Mutating a nanobody against peptide deformylase

Target, peptide deformylase from Pseudomonadota: MALRPIARMGAEVLKDRAAEIGDFTDPALGTLIDDMVETMFAANGVGLAAPQIFAPYRVVVFFVPAARNNGVEVPLTVMINPEINPTGPDKHSDWEACLSVPGLTGMVPRWTHIRYSWQDIRGHRHEREATDFHARVVQHECDHLDGKLYPMQMTDLTTLSYVETLKAEAMARGEELDIDEEGEPVAAHSLGSGDGSTAVDITRGDVEADRQS

Starting nanobody (both chains numbered sequentially): QVQLVESGGGLVQAGGSLRLSCAASGRTFKINAMGWFRQAPGKEREFVAAIKVLSGNTYYADSVKGRFTISRDNAKNTVYLQMNSLKPEDTAVYYCAAMRGGRRYDSALQYTYWGQGTQVTVSS

Modelled complex:
Amino acid sequence: MALRPIARMGAEVLKDRAAEIGDFTDPALGTLIDDMVETMFAANGVGLAAPQIFAPYRVVVFFVPAARNNGVEVPLTVMINPEINPTGPDKHSDWEACLSVPGLTGMVPRWTHIRYSWQDIRGHRHEREATDFHARVVQHECDHLDGKLYPMQMTDLTTLSYVETLKAEAMARGEELDIDEEGEPVAAHSLGSGDGSTAVDITRGDVEADRQS
Amino acid sequence: QVQLVESGGGLVQAGGSLRLSCAASGRTFKINAMGWFRQAPGKEREFVAAIKVLSGNTYYADSVKGRFTISRDNAKNTVYLQMNSLKPEDTAVYYCAAMRGGRRYDSALQYTYWGQGTQVTVSS
Repeated sequence: MALRPIARMGAEVLKDRAAEIGDFTDPALGTLIDDMVETMFAANGVGLAAPQIFAPYRVVVFFVPAARNNGVEVPLTVMINPEINPTGPDKHSDWEACLSVPGLTGMVPRWTHIRYSWQDIRGHRHEREATDFHARVVQHECDHLDGKLYPMQMTDLTTLSYVETLKAEAMARGEELDIDEEGEPVAAHSLGSGDGSTAVDITRGDVEADRQS
Repeated sequence: QVQLVESGGGLVQAGGSLRLSCAASGRTFKINAMGWFRQAPGKEREFVAAIKVLSGNTYYADSVKGRFTISRDNAKNTVYLQMNSLKPEDTAVYYCAAMRGGRRYDSALQYTYWGQGTQVTVSS
């Protein structure tokens, strides 16, 4: 188990389609998953895809705090060879940030309702339905497996911003952007400026040592 | 926010077996490892075994390798320690522990949540 360096936008591994896992008996798979979880927590993230640590495989780890999912947590999950299908026609734009695009955020349209499936460490297939933030996290992380970063999915590039600047503008409107030490987003909307939406860094988690992305 | 409840301790003859259980409840969504530690009187708490939640990888102290087996039932959110070929030196209070986001499975300092402990006594 080890912390892995996080690939930044521009790295070739982030531009390629990641390879499927075919051999679920290889002990390297368990090592990869453990390293991904360790790296994600150290970087204070809620999700991580294997290409982000220079491992070109279709593996994602993530969790969803109850605070971002109407009081219902999604447990720490490893998704191997995931597939996503939208289950309704609606998209909603909201702020995203990425450990591979440090310091920036932007508004990204995502399907609001999805069904997703994946294989566990033993190769058994599972399925979940997800909405809103849960669906957003899954779509964001799985895009890494297809060589896509969130700026490539944006339709309004005027929203691409430095997080520090956006926080300063939100403060001027009486809003606060933060993530608590347990990795749950603080509800920035509780400050209520009435001027517009607030940026939320969905890749930040709780405070842990030695982290970037 | 996470409660750990151990059971299964007791008195057993040397060479015998026991199975410890640890049920986890509460906000378990960030638990990435669970483990067992033990403490004999006058000694520091020592690592016994750990399991990584997602990979299922297991780790053991050298003193218990081949005799003890850690396993996990995800549906019940429960971790087990099967202890075979018990020796008098295995006598201790056994503690279940859960790791929230750490990485050193054999370091007690990396474990956030702890059970109350269960006594295991191995007689000659």

Every structure and binding outcome described here was computed rather than measured.

Mutant 1. The mutation was arginine 100 to isoleucine, in the binder's CDR3, where the arginine had only grazed the target's Glu182 and Asp206. Following this change, the complex was predicted to be more stable, and the mutant became the running best. Ile100 found no lasting partner, but in CDR1, Arg27 gained packing and a salt bridge with the target's Glu73, and Phe29 reached the target's Pro75. The benefit may therefore have been indirect.

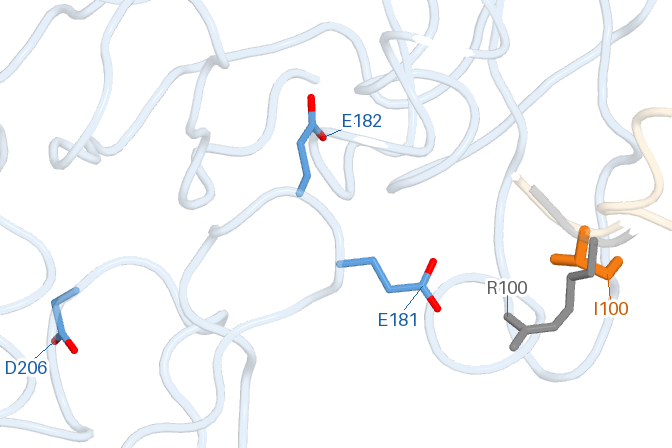
Arginine 100 (gray) to isoleucine (orange), with the target's Glu181, Glu182 and Asp206 in blue. Here and below, any dashes link polar atoms that lie close in one sampled model; the discussion ignores those that don't recur across predictions.

Mutant 2. Phenylalanine 29 to lysine was paired with serine 55 to arginine. Phe29 had rested against the target's Phe63, Pro65, Glu73 and Pro75, and hydrogen-bonded backbone to backbone with its Leu76. Ser55, in CDR2, had touched the target's Gly30 and hydrogen-bonded to its Asp34. When the pair was evaluated, the result was a far looser predicted binder than the running best. It could not be placed reliably on the target. Losing the ring and crowding the serine's site were both plausible causes.

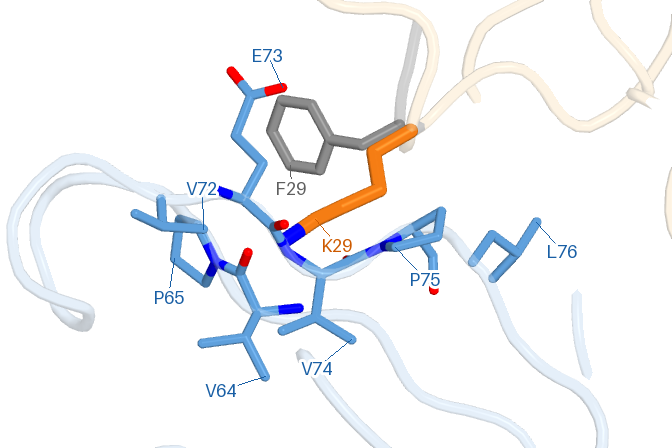
Phenylalanine 29 to lysine, laid onto the earlier design's pose, near the target's Pro65, Glu73, Pro75 and Leu76.

Mutant 3. Lysine 30 to tyrosine replaced a CDR1 residue that had lain against the target's Phe41 and Phe63 and formed a salt bridge with its Glu181. The computed binding call was a large loss. Tyr30 kept the target's Phe63 and reached Glu73, but left Phe41 and Glu181. The binder's Phe29 also came off the target's Phe63 and Pro65, and Asn32 off the target's Val37, suggesting that the new ring disturbed its neighbors.

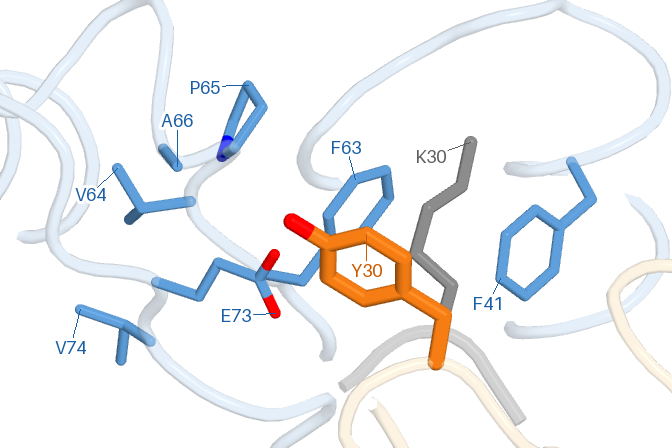
Lysine 30 to tyrosine, with the target's Phe41, Phe63, Pro65 and Glu73.

Mutant 4. Next came arginine 27 to glutamate, reversing the charge of the residue that had paired with the target's Glu73. The prediction was reduced binding. Glu27 hardly met Glu73, probably because attraction had given way to repulsion between acidic side chains.

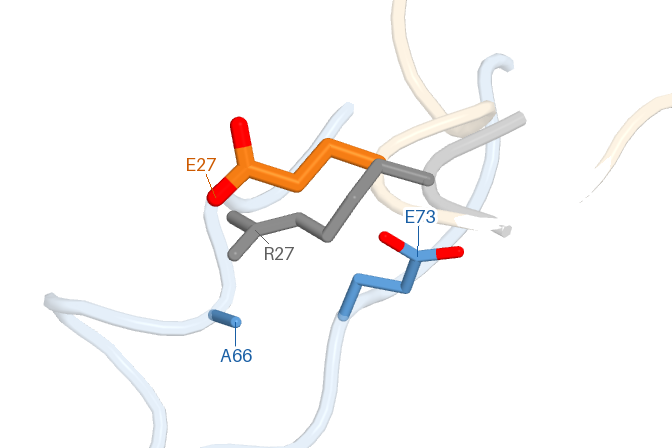
Arginine 27 to glutamate, beside the target's Ala66 and Glu73.

Mutant 5. Serine 55 to phenylalanine came with tyrosine 59 to lysine, both in CDR2. Ser55 had engaged Gly30 and Asp34 on a target helix, while Tyr59 had only brushed that aspartate. Benchmarked against the running best, this mutant ranked far lower for predicted binding. No dependable binding geometry emerged. As in mutant 2, a bulky residue at 55 may not have fitted against the helix, although neither mutant tested that alone.

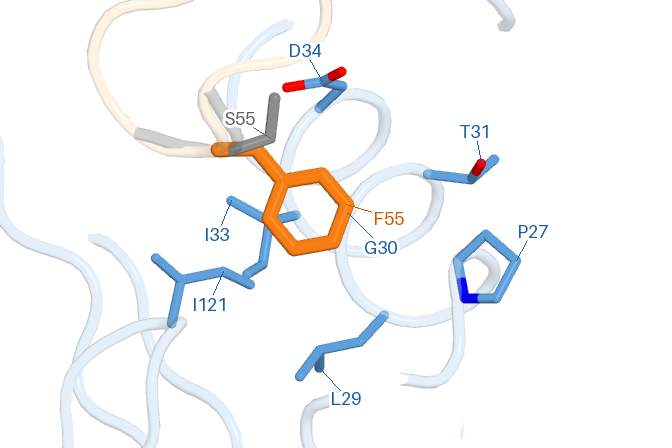
Serine 55 to phenylalanine, laid onto the earlier design's pose, near the target's Gly30, Ile33, Asp34 and Ile121.

Mutant 6. Phenylalanine 29 to tyrosine was combined with glycine 56 to leucine. Phe29 had sat among the target's Phe63, Pro65, Glu73 and Pro75, whereas Gly56, in CDR2, had no regular partner. Introducing the pair raised the predicted affinity, and both were carried forward. Tyr29 kept the old contacts and added the target's Val64, Leu56 reached the target's Ile121, and Ser55 now also met the target's Ile33. Broader hydrophobic packing probably helped, though each mutation's share was unknown.

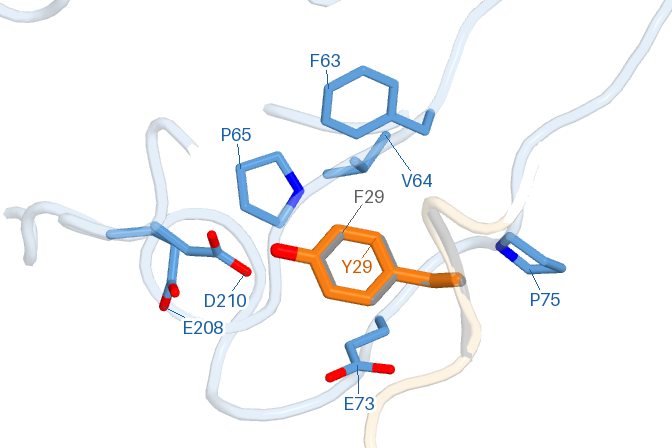
Phenylalanine 29 to tyrosine, among the target's Phe63, Val64, Pro65, Glu73 and Pro75.

Mutant 7. Glycine 101 to phenylalanine put a ring at a CDR3 position that had just skimmed the target's Phe41. Following this mutation, the modelled complex was much less stable. Phe101 packed against the target's Phe41 and Ala42, and Arg103 gained a salt bridge to the target's Glu38. However, Arg27 lost its bridge to the target's Glu73, and Tyr29 left the target's Val64 and Pro75. New contacts in CDR3 apparently came at the expense of CDR1.

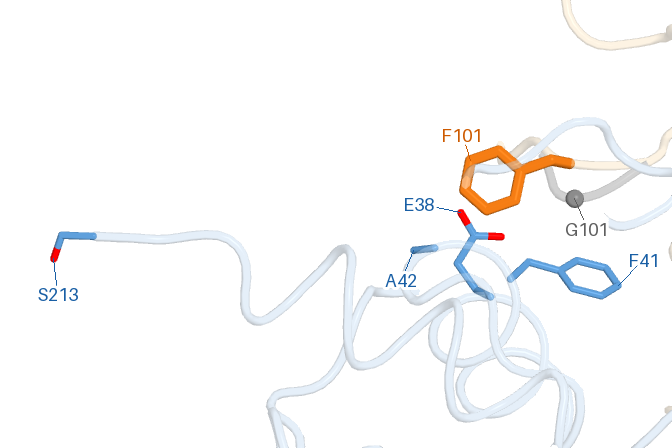
Glycine 101 to phenylalanine, with the target's Glu38, Phe41 and Ala42.

Mutant 8. Tyrosine 29 to phenylalanine, a reversion, accompanied leucine 54 to valine. Tyr29 had covered the target loops around Val64 and Pro75, and Leu54, in CDR2, had nestled against the target's Ile33, Leu76, Thr77 and Val78. The predicted binding call was a heavy loss. Val54 no longer reached the target's Ile33, Phe29 lacked its Val64 and Pro75, and Arg27's salt bridge broke. New backbone hydrogen bonds to the target's Glu73 seemingly could not make up for this.

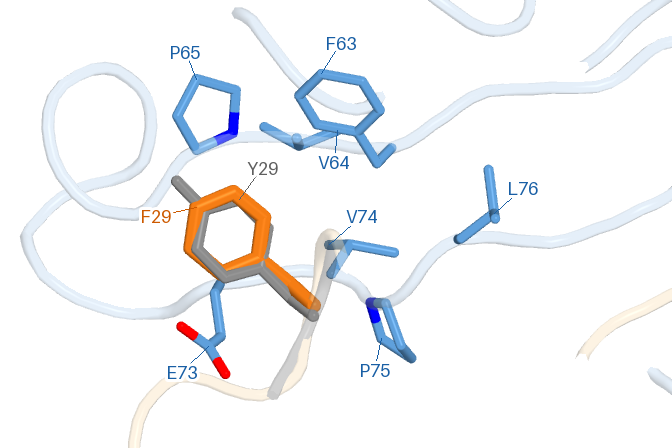
Tyrosine 29 to phenylalanine, with the target's Phe63, Val64, Pro65, Glu73 and Pro75.

Mutant 9. Threonine 28 to glutamine was examined with asparagine 57 to serine. Thr28 had lightly touched the target's Glu73, and Asn57 had hydrogen-bonded to the target's Asp34. The pair was predicted to reduce binding. Gln28 stayed peripheral, while Ser57, perhaps too short, lost the hydrogen bond. Arg27's salt bridge and some packing by the binder's Tyr29 and Ser55 also disappeared.

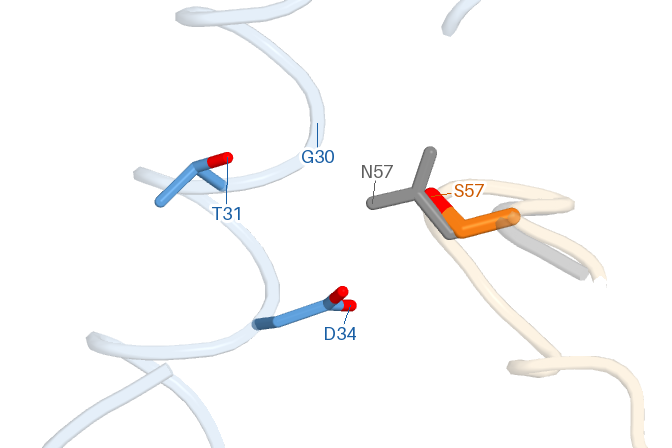
Asparagine 57 to serine, near the target's Gly30, Thr31 and Asp34.

Mutant 10. Leucine 54 to methionine and leucine 56 to valine altered the residues lying, respectively, on the target's patch of Ile33 and Leu76 to Val78, and on its Ile121. Against the running best, the mutant ranked much lower for computed binding. Met54 exchanged the target's Ile33 for Val37, Val56 held no stable contact, and the binder's Tyr29 and Ser55 lost some packing. Shape and reach seemed to matter, since both replacements were still hydrophobic.

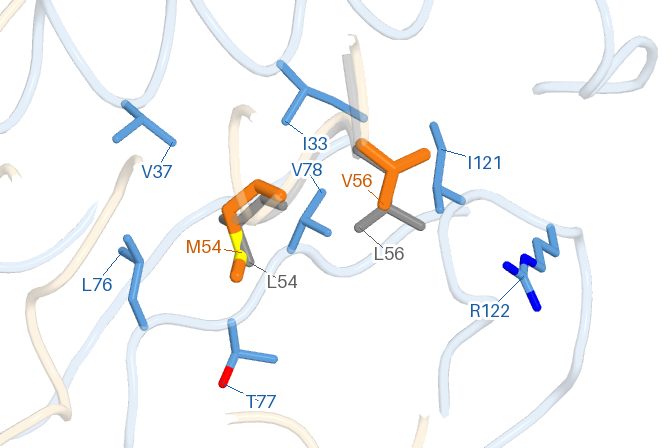
Leucine 54 to methionine and leucine 56 to valine, with the target's Ile33, Val37, Leu76, Val78 and Ile121.

Mutant 11. Three mutations came together: asparagine 32 to serine, lysine 52 to methionine and valine 53 to tryptophan. Asn32 had leaned on the target's Val37 and Phe41, Lys52 had touched the target's Asp34 and formed a salt bridge with its Glu38, and Val53 had no consistent contact. Introducing them raised the expected affinity, giving a new running best. Met52 lay against the target's Met1 and Asp34, Ser32 kept only faint contacts, and Trp53 found no steady partner. Leu54 newly reached the target's Val61, so closer seating of CDR2 may have helped, but no single mutation could be credited.

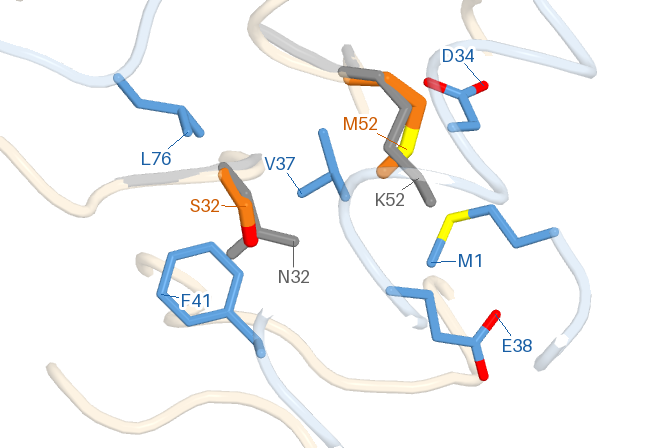
Lysine 52 to methionine and asparagine 32 to serine, with the target's Met1, Asp34, Val37, Glu38 and Phe41.

Mutant 12. Tyrosine 29 to phenylalanine and leucine 54 to valine were now joined by glycine 102 to serine. Tyr29 and Leu54 had occupied their familiar patches, and Gly102 had grazed the target's Met1 and Glu38. Following these mutations, the complex was predicted to be far less stable. Phe29 again missed the target's Val64 and Pro75, Val54 lost the target's Ile33 and Val61, and Ser102 made no lasting contact. Arg27's bridges to the target's Glu73 and Glu182 vanished too. Thinner packing was again a likely cause.

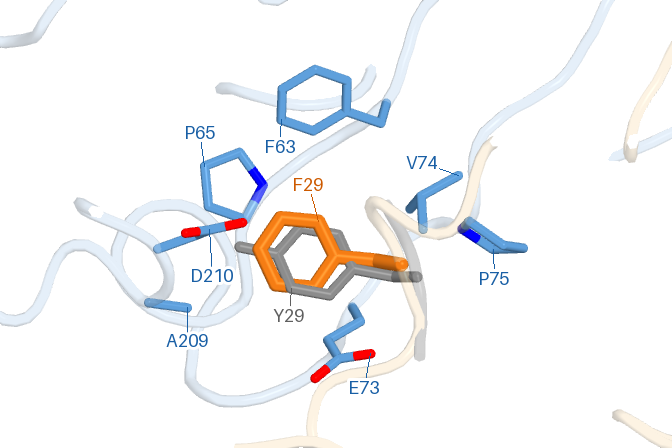
Tyrosine 29 to phenylalanine, beside the target's Phe63, Pro65, Glu73 and Pro75.

Mutant 13. Methionine 52 to lysine was paired with leucine 54 to valine. Met52 had touched the target's Met1 and Asp34, and Leu54 the target's Ile33, Val61 and Leu76 to Val78. The modelled binding call was a large loss. Lys52 kept those partners and regained the bridge to the target's Glu38, but Val54 held only the target's Leu76 and Val78, and Arg27 lost its bridge to the target's Glu73. Every mutant with Val54 had fared badly, suggesting that valine was too short, although it was never tried alone.

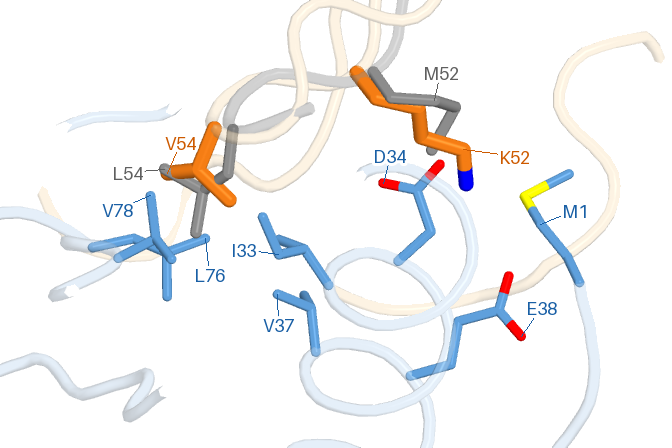
Leucine 54 to valine and methionine 52 to lysine, with the target's Met1, Ile33, Asp34, Glu38, Leu76 and Val78.

Mutant 14. Serine 55 to threonine and asparagine 57 to glutamate changed the residues that had hydrogen-bonded to the target's Asp34. The prediction was sharply reduced binding. With no trustworthy pose, contacts could not explain the result. Glutamate may have repelled Asp34, or threonine's extra methyl group may have crowded the helix.

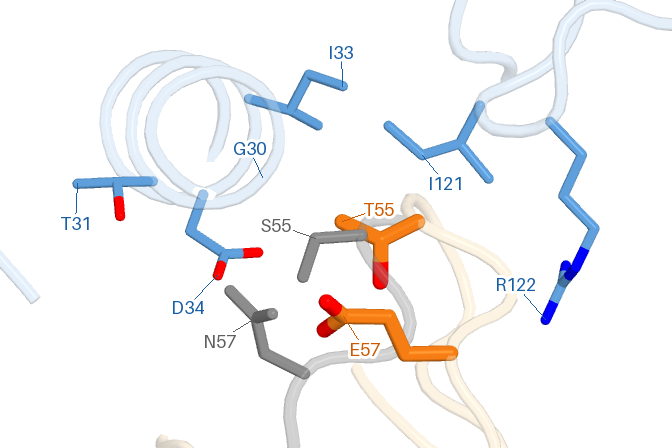
Serine 55 to threonine and asparagine 57 to glutamate, near the target's Gly30, Ile33 and Asp34.

Mutant 15. Glycine 101 to isoleucine and glycine 102 to isoleucine added branched side chains where the binder had only brushed the target's Phe41, Met1 and Glu38. Benchmarked against the running best, the mutant ranked far lower for predicted binding. Ile101 met the target's Phe41, and Ile102 the target's Met1, Val37 and Glu38. Meanwhile, Arg27's bridge to the target's Glu73 broke, Tyr29 left the target's Val64, and Leu54 left its Val61. As in mutant 7, bulk in CDR3 probably shifted the other loops.

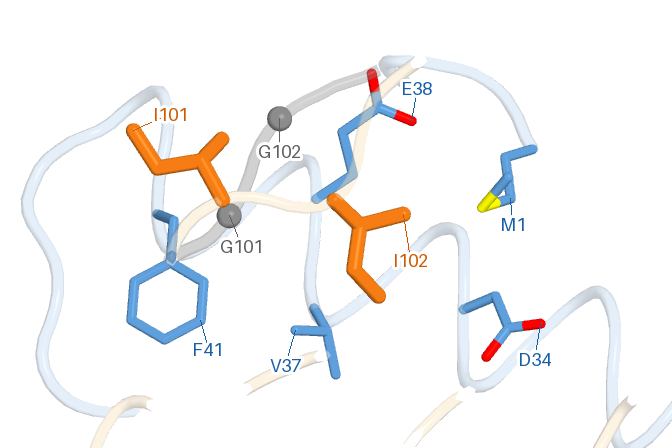
Glycines 101 and 102 to isoleucine, with the target's Met1, Val37, Glu38 and Phe41.

The best design overall was mutant 11, which carried the mutations of mutants 1 and 6 along with its own and was predicted to bind far better than the start, with a confidently modelled interface.

Final sequence: QVQLVESGGGLVQAGGSLRLSCAASGRTYKISAMGWFRQAPGKEREFVAAIMWLSLNTYYADSVKGRFTISRDNAKNTVYLQMNSLKPEDTAVYYCAAMIGGRRYDSALQYTYWGQGTQVTVSS

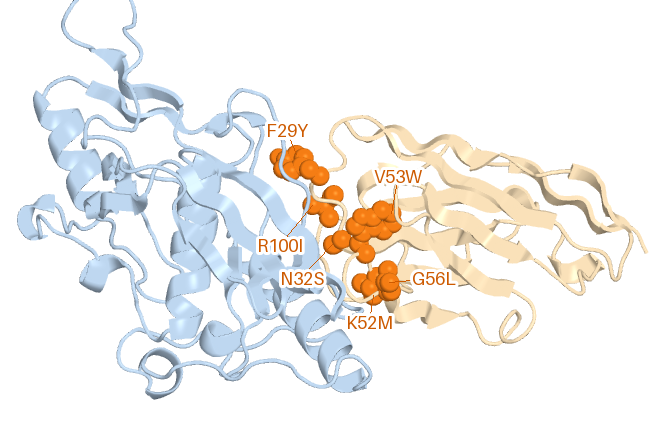
The final complex, with the target pale blue, the binder pale orange and side chains that differ from the start as orange spheres.

The predictions favored an interface carried mainly by CDR1 and CDR2. In CDR1, that meant an aromatic residue at 29, tyrosine in the best design, on the target loops around Phe63 and Pro75. It was flanked by a positive Arg27 facing the target's Glu73 and Glu182, and by Lys30 along the target's Phe41 and Phe63. In CDR2, they favored leucine at 54 for the target's patch of Ile33, Val61 and Leu76 to Val78, and small polar Ser55 and Asn57 for its Asp34. Met52 and Leu56 added packing on the target's Met1 and Ile121, though neither was tested alone. In CDR3, Ile100 ended up against the target's Phe41 and Arg103 paired with its Glu38.

The predictions disfavored glutamate at 27, tyrosine at 30 and bulk at Gly101. On the less direct evidence of combined mutations, they also argued against lysine at 29, replacing Leu54 or Asn57, and enlarging Ser55 or Gly102.